# Shaping a minibinder for UbiX

The target is the flavin prenyltransferase UbiX from Eubacteriales.

Target sequence: MANRRLIVGVSGASGAPVTIELLQQLQTEKDLEVHLICSKWGLATLEHEAGVTRQDLEGLCTRAYDEEDRGAAPASGSFSAVGMAVVPCSMKTLAGIVSGYSDSLLLRAADVTLKERRPLVLMPRECPLSTLHLRYLTAVSELGAVVVPPVPAWYDHPRTMEVVNRQIAARIVRMLPLGRQLPWEWRGLS

Starting binder sequence: SVEPKRHMLRFFEEMMREFRYQLRNGSPEMTEAELRQSLRQTQKVYDELAVEVAALEAEERRRRQ

The two are predicted to dock like this:
């Protein structure tokens, strides 16, 4: 049977190194295709902050799409995906998700994910945050998305930004429906 | 359901904890003024949501009686 598919969206916001950690951790998942949608500004931010090129990203996923490719497979409800993560999620992208405004492949894929009742995980990033943006985070959570804060677990006392980014990425992976070990009942017969 | 709102209370608590940490230790992305603004705005929205959650929980308790 076909591999499972996960959609990863990258919008134009600070926190691009978390995206790289996420993609690297996802490579350890068996039988998983990663379909990457990168906005123009998302790519620019990755290049500026992390020195990562489009070619580097293509090595970290199964397929990369431009956000303007509105006819691409992730835009269709028939595209079988287990869920979607948007990392980082800009406030523009957040507003688009809340309003249902689907003017790009990334926003269309997010809309399809919500409509098909598939898990949608967002890591929002904005400096500084406005009250409007904070209320949008509540609204998107009520639409069924999972909002993950871009912050480390303080009780682990992280020593470097690399550790922080790795922790955030790991938290996002745990929120994705990747077949994490269920109680023995699913596996106890083997 | 009230659970998405409870999740957001925890989310905002984590964000405010991060802003306070960065005020003490510095930030790669934000000035002190931006951090204080973000903390004030997040606290405001948190407080509003907490009142809303408390009211919903009280309503749920009355319905079970």
């Amino acid at each position: 049977m076909a591999n499972r598919r996960l959609i990863v969206g990258v919008s134009g916001a600070s926190g691009a190194p978390v995206t790289i950690e996420l993609l690297q951790q996802l490579q350890t998942e068996k039988d998983l295709e990663v379909h990457l949608i990168c906005s123009k500004w998302g790519l620019a931010t990755l290049e500026h902050e992390a020195g990562v090129t489009r070619q580097d990203l293509e090595g970290l996923c199964t397929r990369a799409y431009d956000e303007e490719d509105r006819g691409a497979a992730p835009a269709s409800g028939s595209f079988s995906a287990v869920g979607m993560a948007v990392v980082p999620c800009s406030m523009k992208t957040l507003a688009g998700i809340v309003s249902g405004y689907s003017d790009s492949l990334l926003l269309r894929a997010a809309d399809v994910t919500l409509k098909e009742r598939r898990p949608l995980v967002l890591m929002p990033r904005e400096c500084p945050l406005s009250t409007l943006h904070l209320r949008y985070l509540t609204a998107v959570s009520e639409l069924g998305a999972v909002v993950v804060p871009p912050v480390p677990a303080w009780y682990d006392h992280p020593r470097t930004m690399e550790v922080v980014n790795r922790q955030i990425a790991a938290r996002i992976v745990r929120m994705l429906p990747l077949g994490r070990q269920l109680p023995w009942e699913w596996r106890g017969l083997s | 359901s009230v659970e998405p709102k409870r999740h957001m209370l925890r989310f905002f608590e984590e964000m405010m904890r991060e802003f306070r940490y960065q005020l003490r230790n510095g930030s790669p992305e934000m000035t002190e003024a931006e951090l204080r603004q973000s903390l004030r705005q997040t606290q405001k929205v948190y407080d509003e949501l907490a009142v809303e959650v408390a009211a919903l929980e009280a309503e749920e308790r009355r319905r079970r009686q």

Every structure and outcome here is a model's prediction, plausible but not verified by experiment.

## The face of the binder's first helix

Q: In round 1, if we introduce F12I, does predicted binding go down?

A: Yes, it drops. Binder F12, in the first helix, rests against target L134, while isoleucine only grazes it. A few contacts appear elsewhere, but they apparently cannot make up for the reach of the aromatic ring. We keep the starting design.

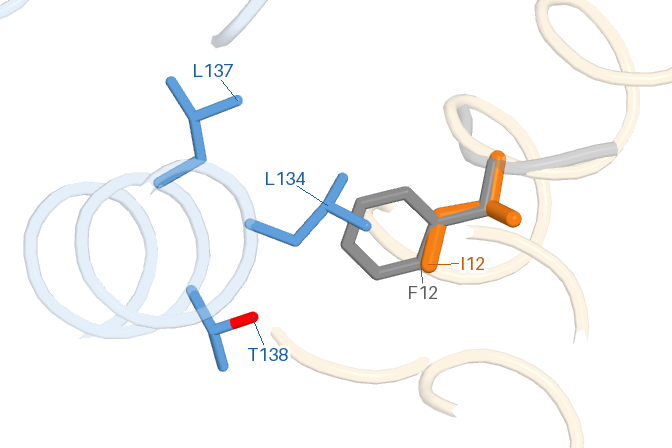
F12I, with the old side chain in gray, the new one in orange, and target L134, L137 and T138 in blue. Here and below, any dashes link polar atoms that lie close in one sampled model; the text counts only contacts that most of the models share.

Q: For round 2, consider E14Y. Does it raise, lower or preserve predicted binding?

A: It lowers it. Binder E14 lies against target P149 and forms a salt bridge with R171. Tyrosine keeps the P149 contact, reaches target V151, P152 and W186, and hydrogen bonds to R171 and the backbone of P152 and A153. Meanwhile, binder E29 loses its hydrogen bond to target S14. The charge pair may be worth more than the wider footprint, and E14 stays.

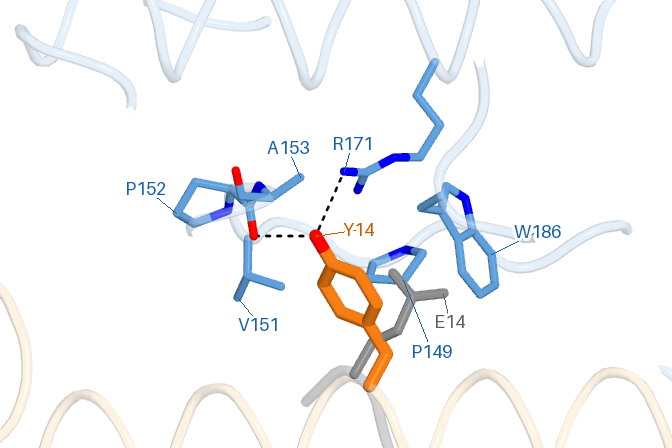
E14Y beside target P149, V151, P152, A153, R171 and W186.

Q: Evaluate M8A in round 3: is the modelled binder better, worse or equivalent?

A: Worse. Binder M8 stretches from the first helix across target L137, T138, S141 and V147, whereas alanine reaches only T138. Other binder residues both gain and lose contacts. A methyl group probably leaves too much of this patch uncovered, and we keep methionine.

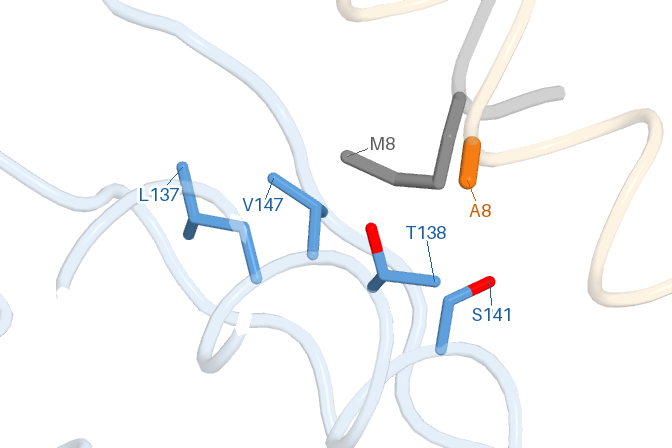
M8A facing target L137, T138, S141 and V147.

Q: In round 4, is M15W expected to make the binder less effective at binding the target?

A: No, more effective. Binder M15 touches target P149 and P150, while tryptophan spans P124, L129, L137 and P150. Binder F19 and S38 also settle against target L129, and S38 hydrogen bonds to its backbone. The broad indole ring seems to fill this nonpolar region more completely. This variant becomes the best design so far.

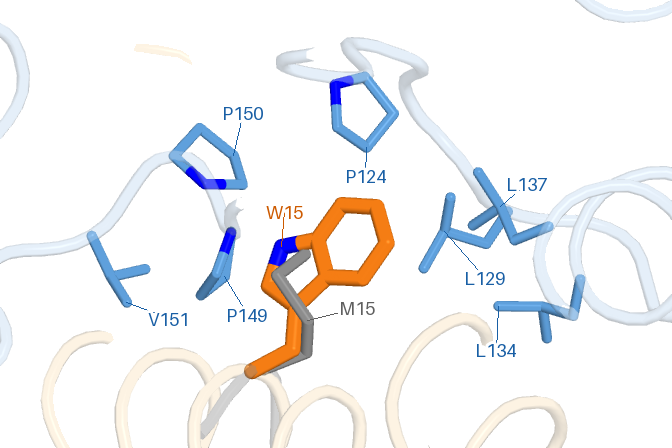
M15W among target P124, L129, L137, P149 and P150.

Q: With W15 in place, what happens to predicted binding if round 5 brings in Y21K?

A: It gets weaker. In the best design so far, binder Y21 leans on target R159. Lysine finds no lasting partner, and the salt bridge from binder E18 to R159 disappears too. An aromatic ring can lie along an arginine, whereas another positive charge is likely to be repelled. Y21 stays.

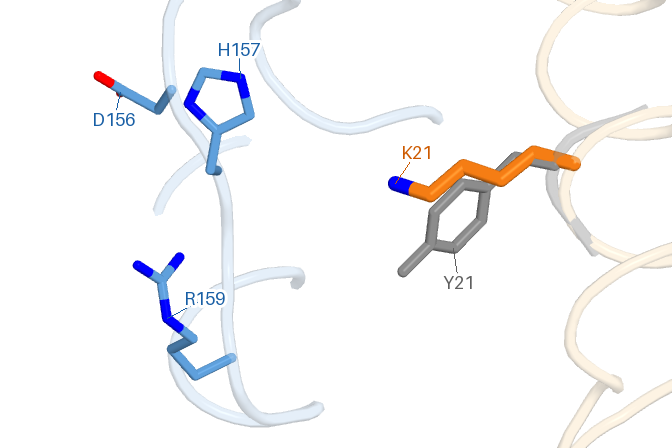
Y21K near target D156, H157 and R159.

Q: Is the design predicted to bind better with F12V in round 6?

A: No, far worse. Where binder F12 met target L134, there is now a short, branched side chain, and the model cannot place the binder reliably. Together with the isoleucine result, this suggests that position 12 needs size as well as nonpolar character. We keep phenylalanine.

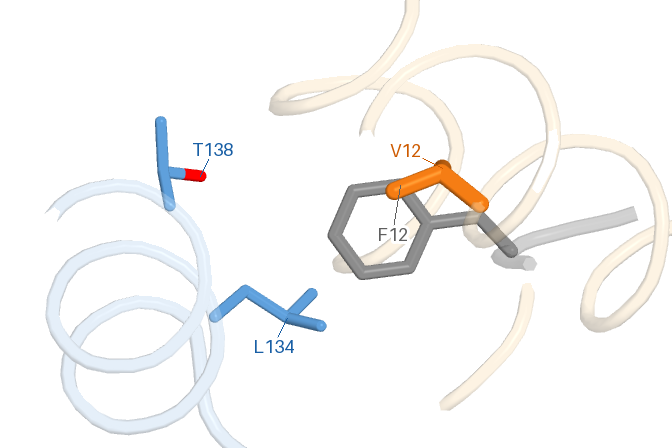
F12V beside target L134 and T138.

Q: If we introduce W15D in round 7, does computed binding go down?

A: Yes, it drops steeply. Binder W15 sits among target P124, L129, L137 and P150, and with aspartate no dependable bound arrangement emerges. The likely cost is both losing the large ring and putting a charge against side chains that cannot compensate for it. W15 remains.

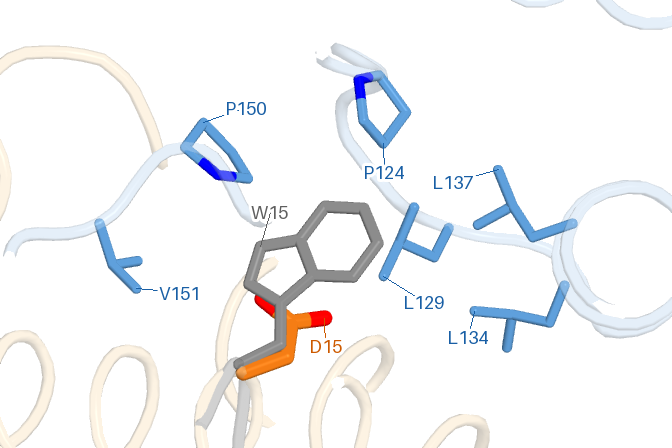
W15D, overlaid on the earlier design's pose, with target P124, L129, L137 and P150.

## Contacts along both helices

Q: For round 8, consider P4E+V45L. Does the pair raise, lower or preserve predicted binding?

A: It lowers it greatly. Binder P4, early in the first helix, touches target E142 and makes a backbone hydrogen bond to S141. Binder V45, in the second helix, rests on target T131 and L134. The variant's placement is too uncertain to show new contacts, and we cannot tell which substitution does the damage. Neither is kept.

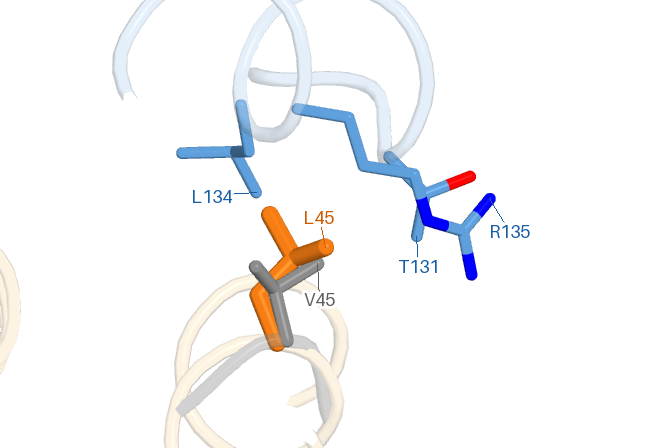
V45L, overlaid on the earlier design's pose, with target T131, L134 and R135.

Q: Evaluate Q41N in round 9: does the model give a better binder, a worse one or an equivalent one?

A: A better one. Binder Q41, in the second helix, contacts target T131. Asparagine preserves that contact and adds a hydrogen bond to the backbone of target L129. Being one carbon shorter apparently puts the amide where the backbone can use it. N41 joins W15 in the best design so far.

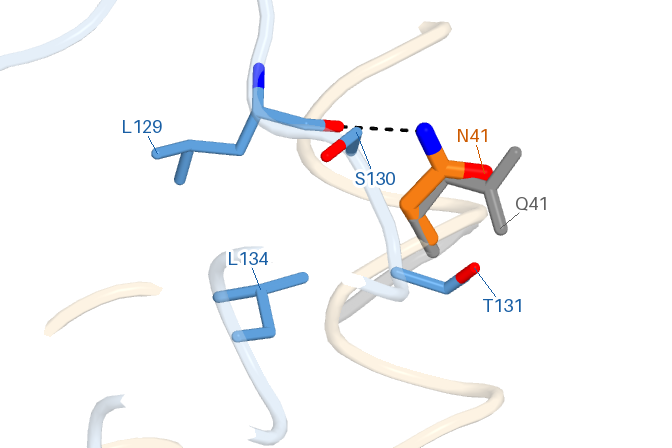
Q41N next to target L129, S130, T131 and L134.

Q: In round 10, does H7Q+F11I leave the design less effective at binding, as modelled?

A: No, more effective. Binder H7 only brushes target S141 and V147, and glutamine just brushes S141. Binder F11 contacts target P124, L137, V147, V148 and P149, of which isoleucine retains V147 and P149. Binder W15 gains target P149, while binder E14 loses it and binder M8 loses target T138. This round alone cannot divide the credit, and both substitutions carry forward.

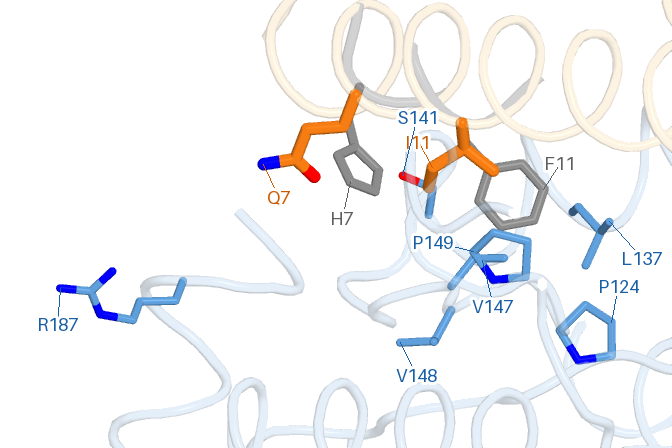
H7Q+F11I with target P124, L137, S141, V147, V148 and P149.

Q: What happens to predicted binding if we go with I11F in round 11?

A: It gets weaker. Restoring phenylalanine while keeping Q7 isolates position 11. The ring regains target P124, L137 and V148, and binder M8 and E14 recover their lost contacts, but binder W15 loses target P149 and binder L49 loses target T138. Isoleucine may simply fit better beside the bulky W15, one helical turn away, even though it touches less of the target. I11 stays.

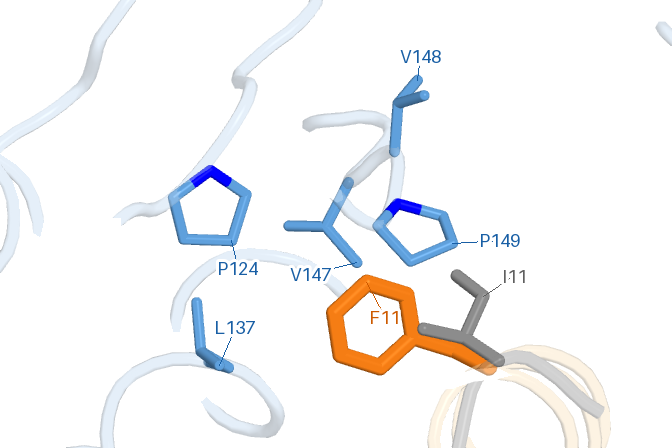
I11F among target P124, L137, V147, V148 and P149.

Q: Should we expect better binding with M8V+Q22E in round 12?

A: No, far worse, and the model settles on no trustworthy complex. Beforehand, binder M8 covers target L137, S141 and V147, while binder Q22, later in the same helix, has no consistent partner. Shortening M8 is a plausible cause given the alanine result, but the added negative charge could also matter. We discard both substitutions.

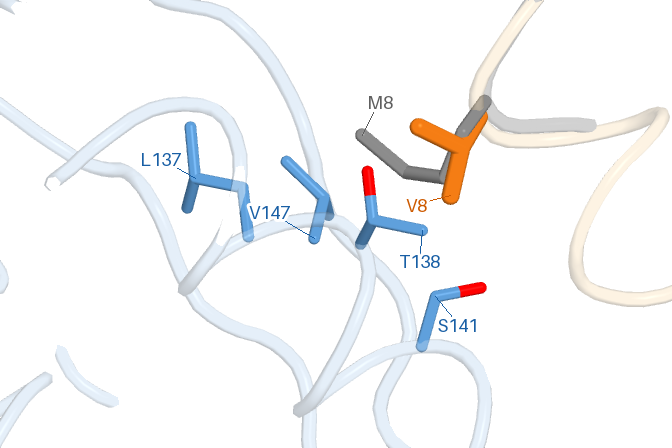
M8V, overlaid on the earlier design's pose, with target L137, T138, S141 and V147.

## The connecting loop and the first helix

Q: If we introduce E29K in round 13, does predicted binding fall?

A: Yes, sharply. Binder E29, in the loop between the helices, forms a salt bridge with target R125, and lysine puts a positive charge there instead. Binder E18 and Y21 also lose target R159, with Y21 shifting to target W154, and binder P28 leaves target M161. Repulsion probably unsettles this end of the interface. We keep E29.

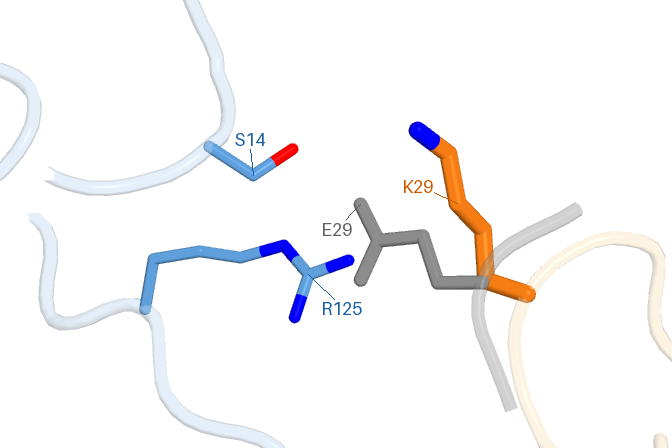
E29K near target S14 and R125.

Q: For round 14, consider M8N. Does it raise, lower or preserve modelled binding?

A: It lowers it. Asparagine touches target T138 and hydrogen bonds to S141, but gives up methionine's packing against L137 and V147. Binder L49 also loses target T138. As with alanine, the shorter side chain seems to sacrifice useful nonpolar contact, which the new hydrogen bond does not repay. M8 stays.

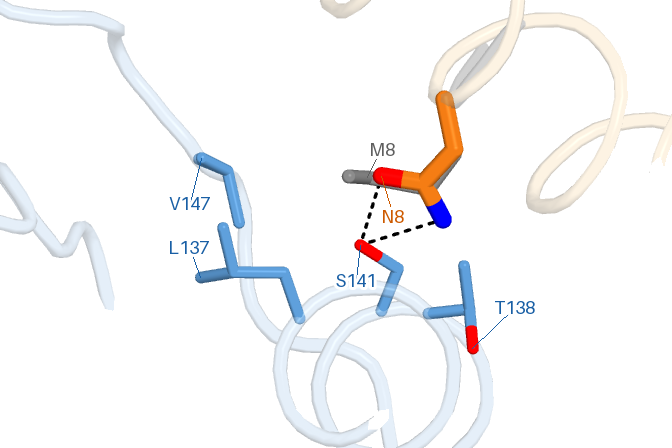
M8N facing target L137, T138, S141 and V147.

Q: Evaluate R17Y in round 15: is the predicted binder better, worse or equivalent?

A: About equivalent. Binder R17 lies against target W154, and tyrosine does the same. Both side chains offer a flat group to the indole ring, which may explain why the exchange matters so little. The best design so far keeps R17.

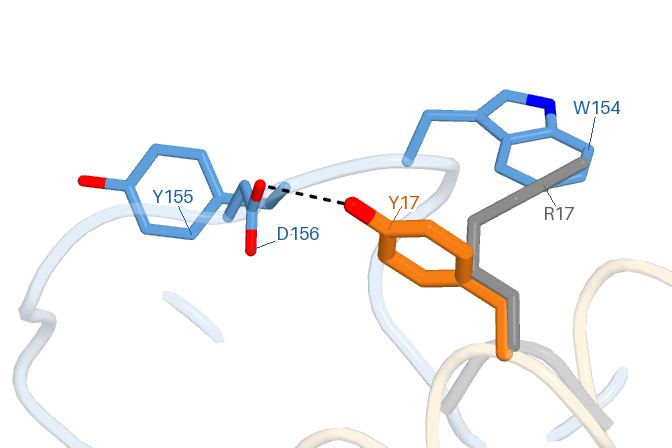
R17Y beside target W154, Y155 and D156.

## The second helix and the surface around target T131

Q: In round 16, is N41Y predicted to make the design less effective at binding?

A: Yes, much less effective. Tyrosine lies against target S130 and T131 but lacks asparagine's hydrogen bond to the L129 backbone. Binder R17 also loses target W154. Glutamine lacked that bond too, so a short, well-placed amide appears to suit this site, and the ring's bulk may add to the penalty. N41 remains.

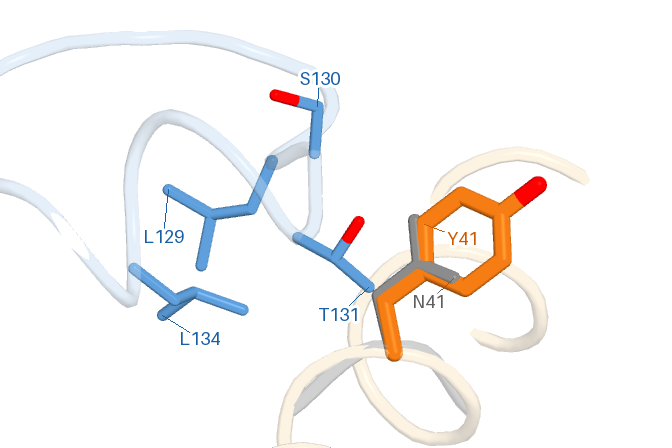
N41Y next to target L129, S130, T131 and L134.

Q: What happens to computed binding if we go with V45M in round 17?

A: It gets much weaker. Binder V45 nestles against target T131, L134 and R135, but with methionine the model finds no convincing way to seat the binder. There are no new contacts to explain the loss, though a longer side chain may not fit. The earlier pair containing V45L agrees with that reading without proving it. We keep valine.

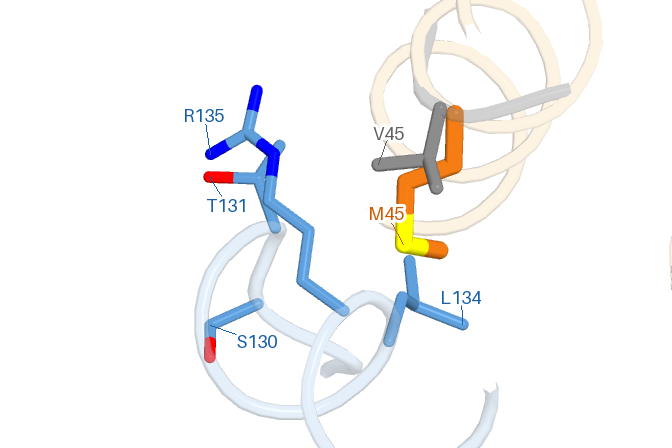
V45M, overlaid on the earlier design's pose, with target S130, T131, L134 and R135.

## The interface as a whole

The best design overall carries H7Q+F11I+M15W+Q41N. It is predicted to bind far better than the starting design, and its interface is modelled with confidence.

Final binder sequence: SVEPKRQMLRIFEEWMREFRYQLRNGSPEMTEAELRQSLRNTQKVYDELAVEVAALEAEERRRRQ

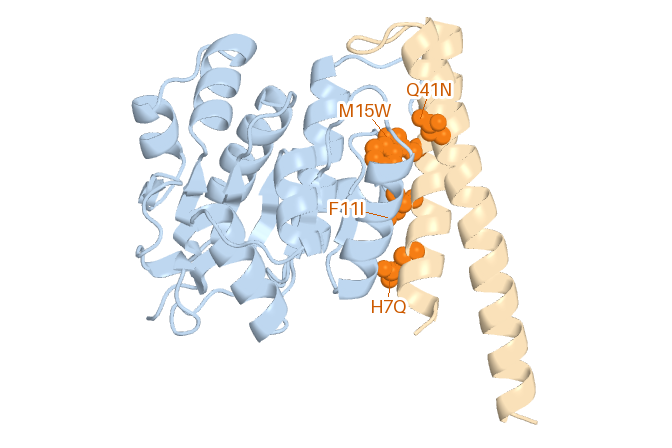
The final complex, with the target in pale blue, the binder in pale orange and the side chains that differ from the start as orange spheres.

On the binder's first helix, the predictions favor a nonpolar face with carefully matched sizes. Long, flexible M8 reaches target L137 and V147, aromatic F12 meets target L134, and broad W15 spans target P124, L129, L137, P149 and P150. Beside that tryptophan, position 11 does better with isoleucine than with phenylalanine. The contribution of Q7 is unresolved.

On the second helix, they favor compact side chains: the short amide of N41 for the backbone of target L129, and V45 against target T131, L134 and R135. Around this core, they favor acidic residues facing the target's arginines, especially binder E14 with R171 and binder E29 with R125, along with aromatic Y21 against target R159. Binder position 17 accepts either arginine or tyrosine.

The predictions argue against shortening binder positions 8 and 12, putting a charge at 15, enlarging 41 or 45, and placing lysine beside the target's arginines. They favor side chains that match the local shape and charge, even over alternatives that touch more of the target.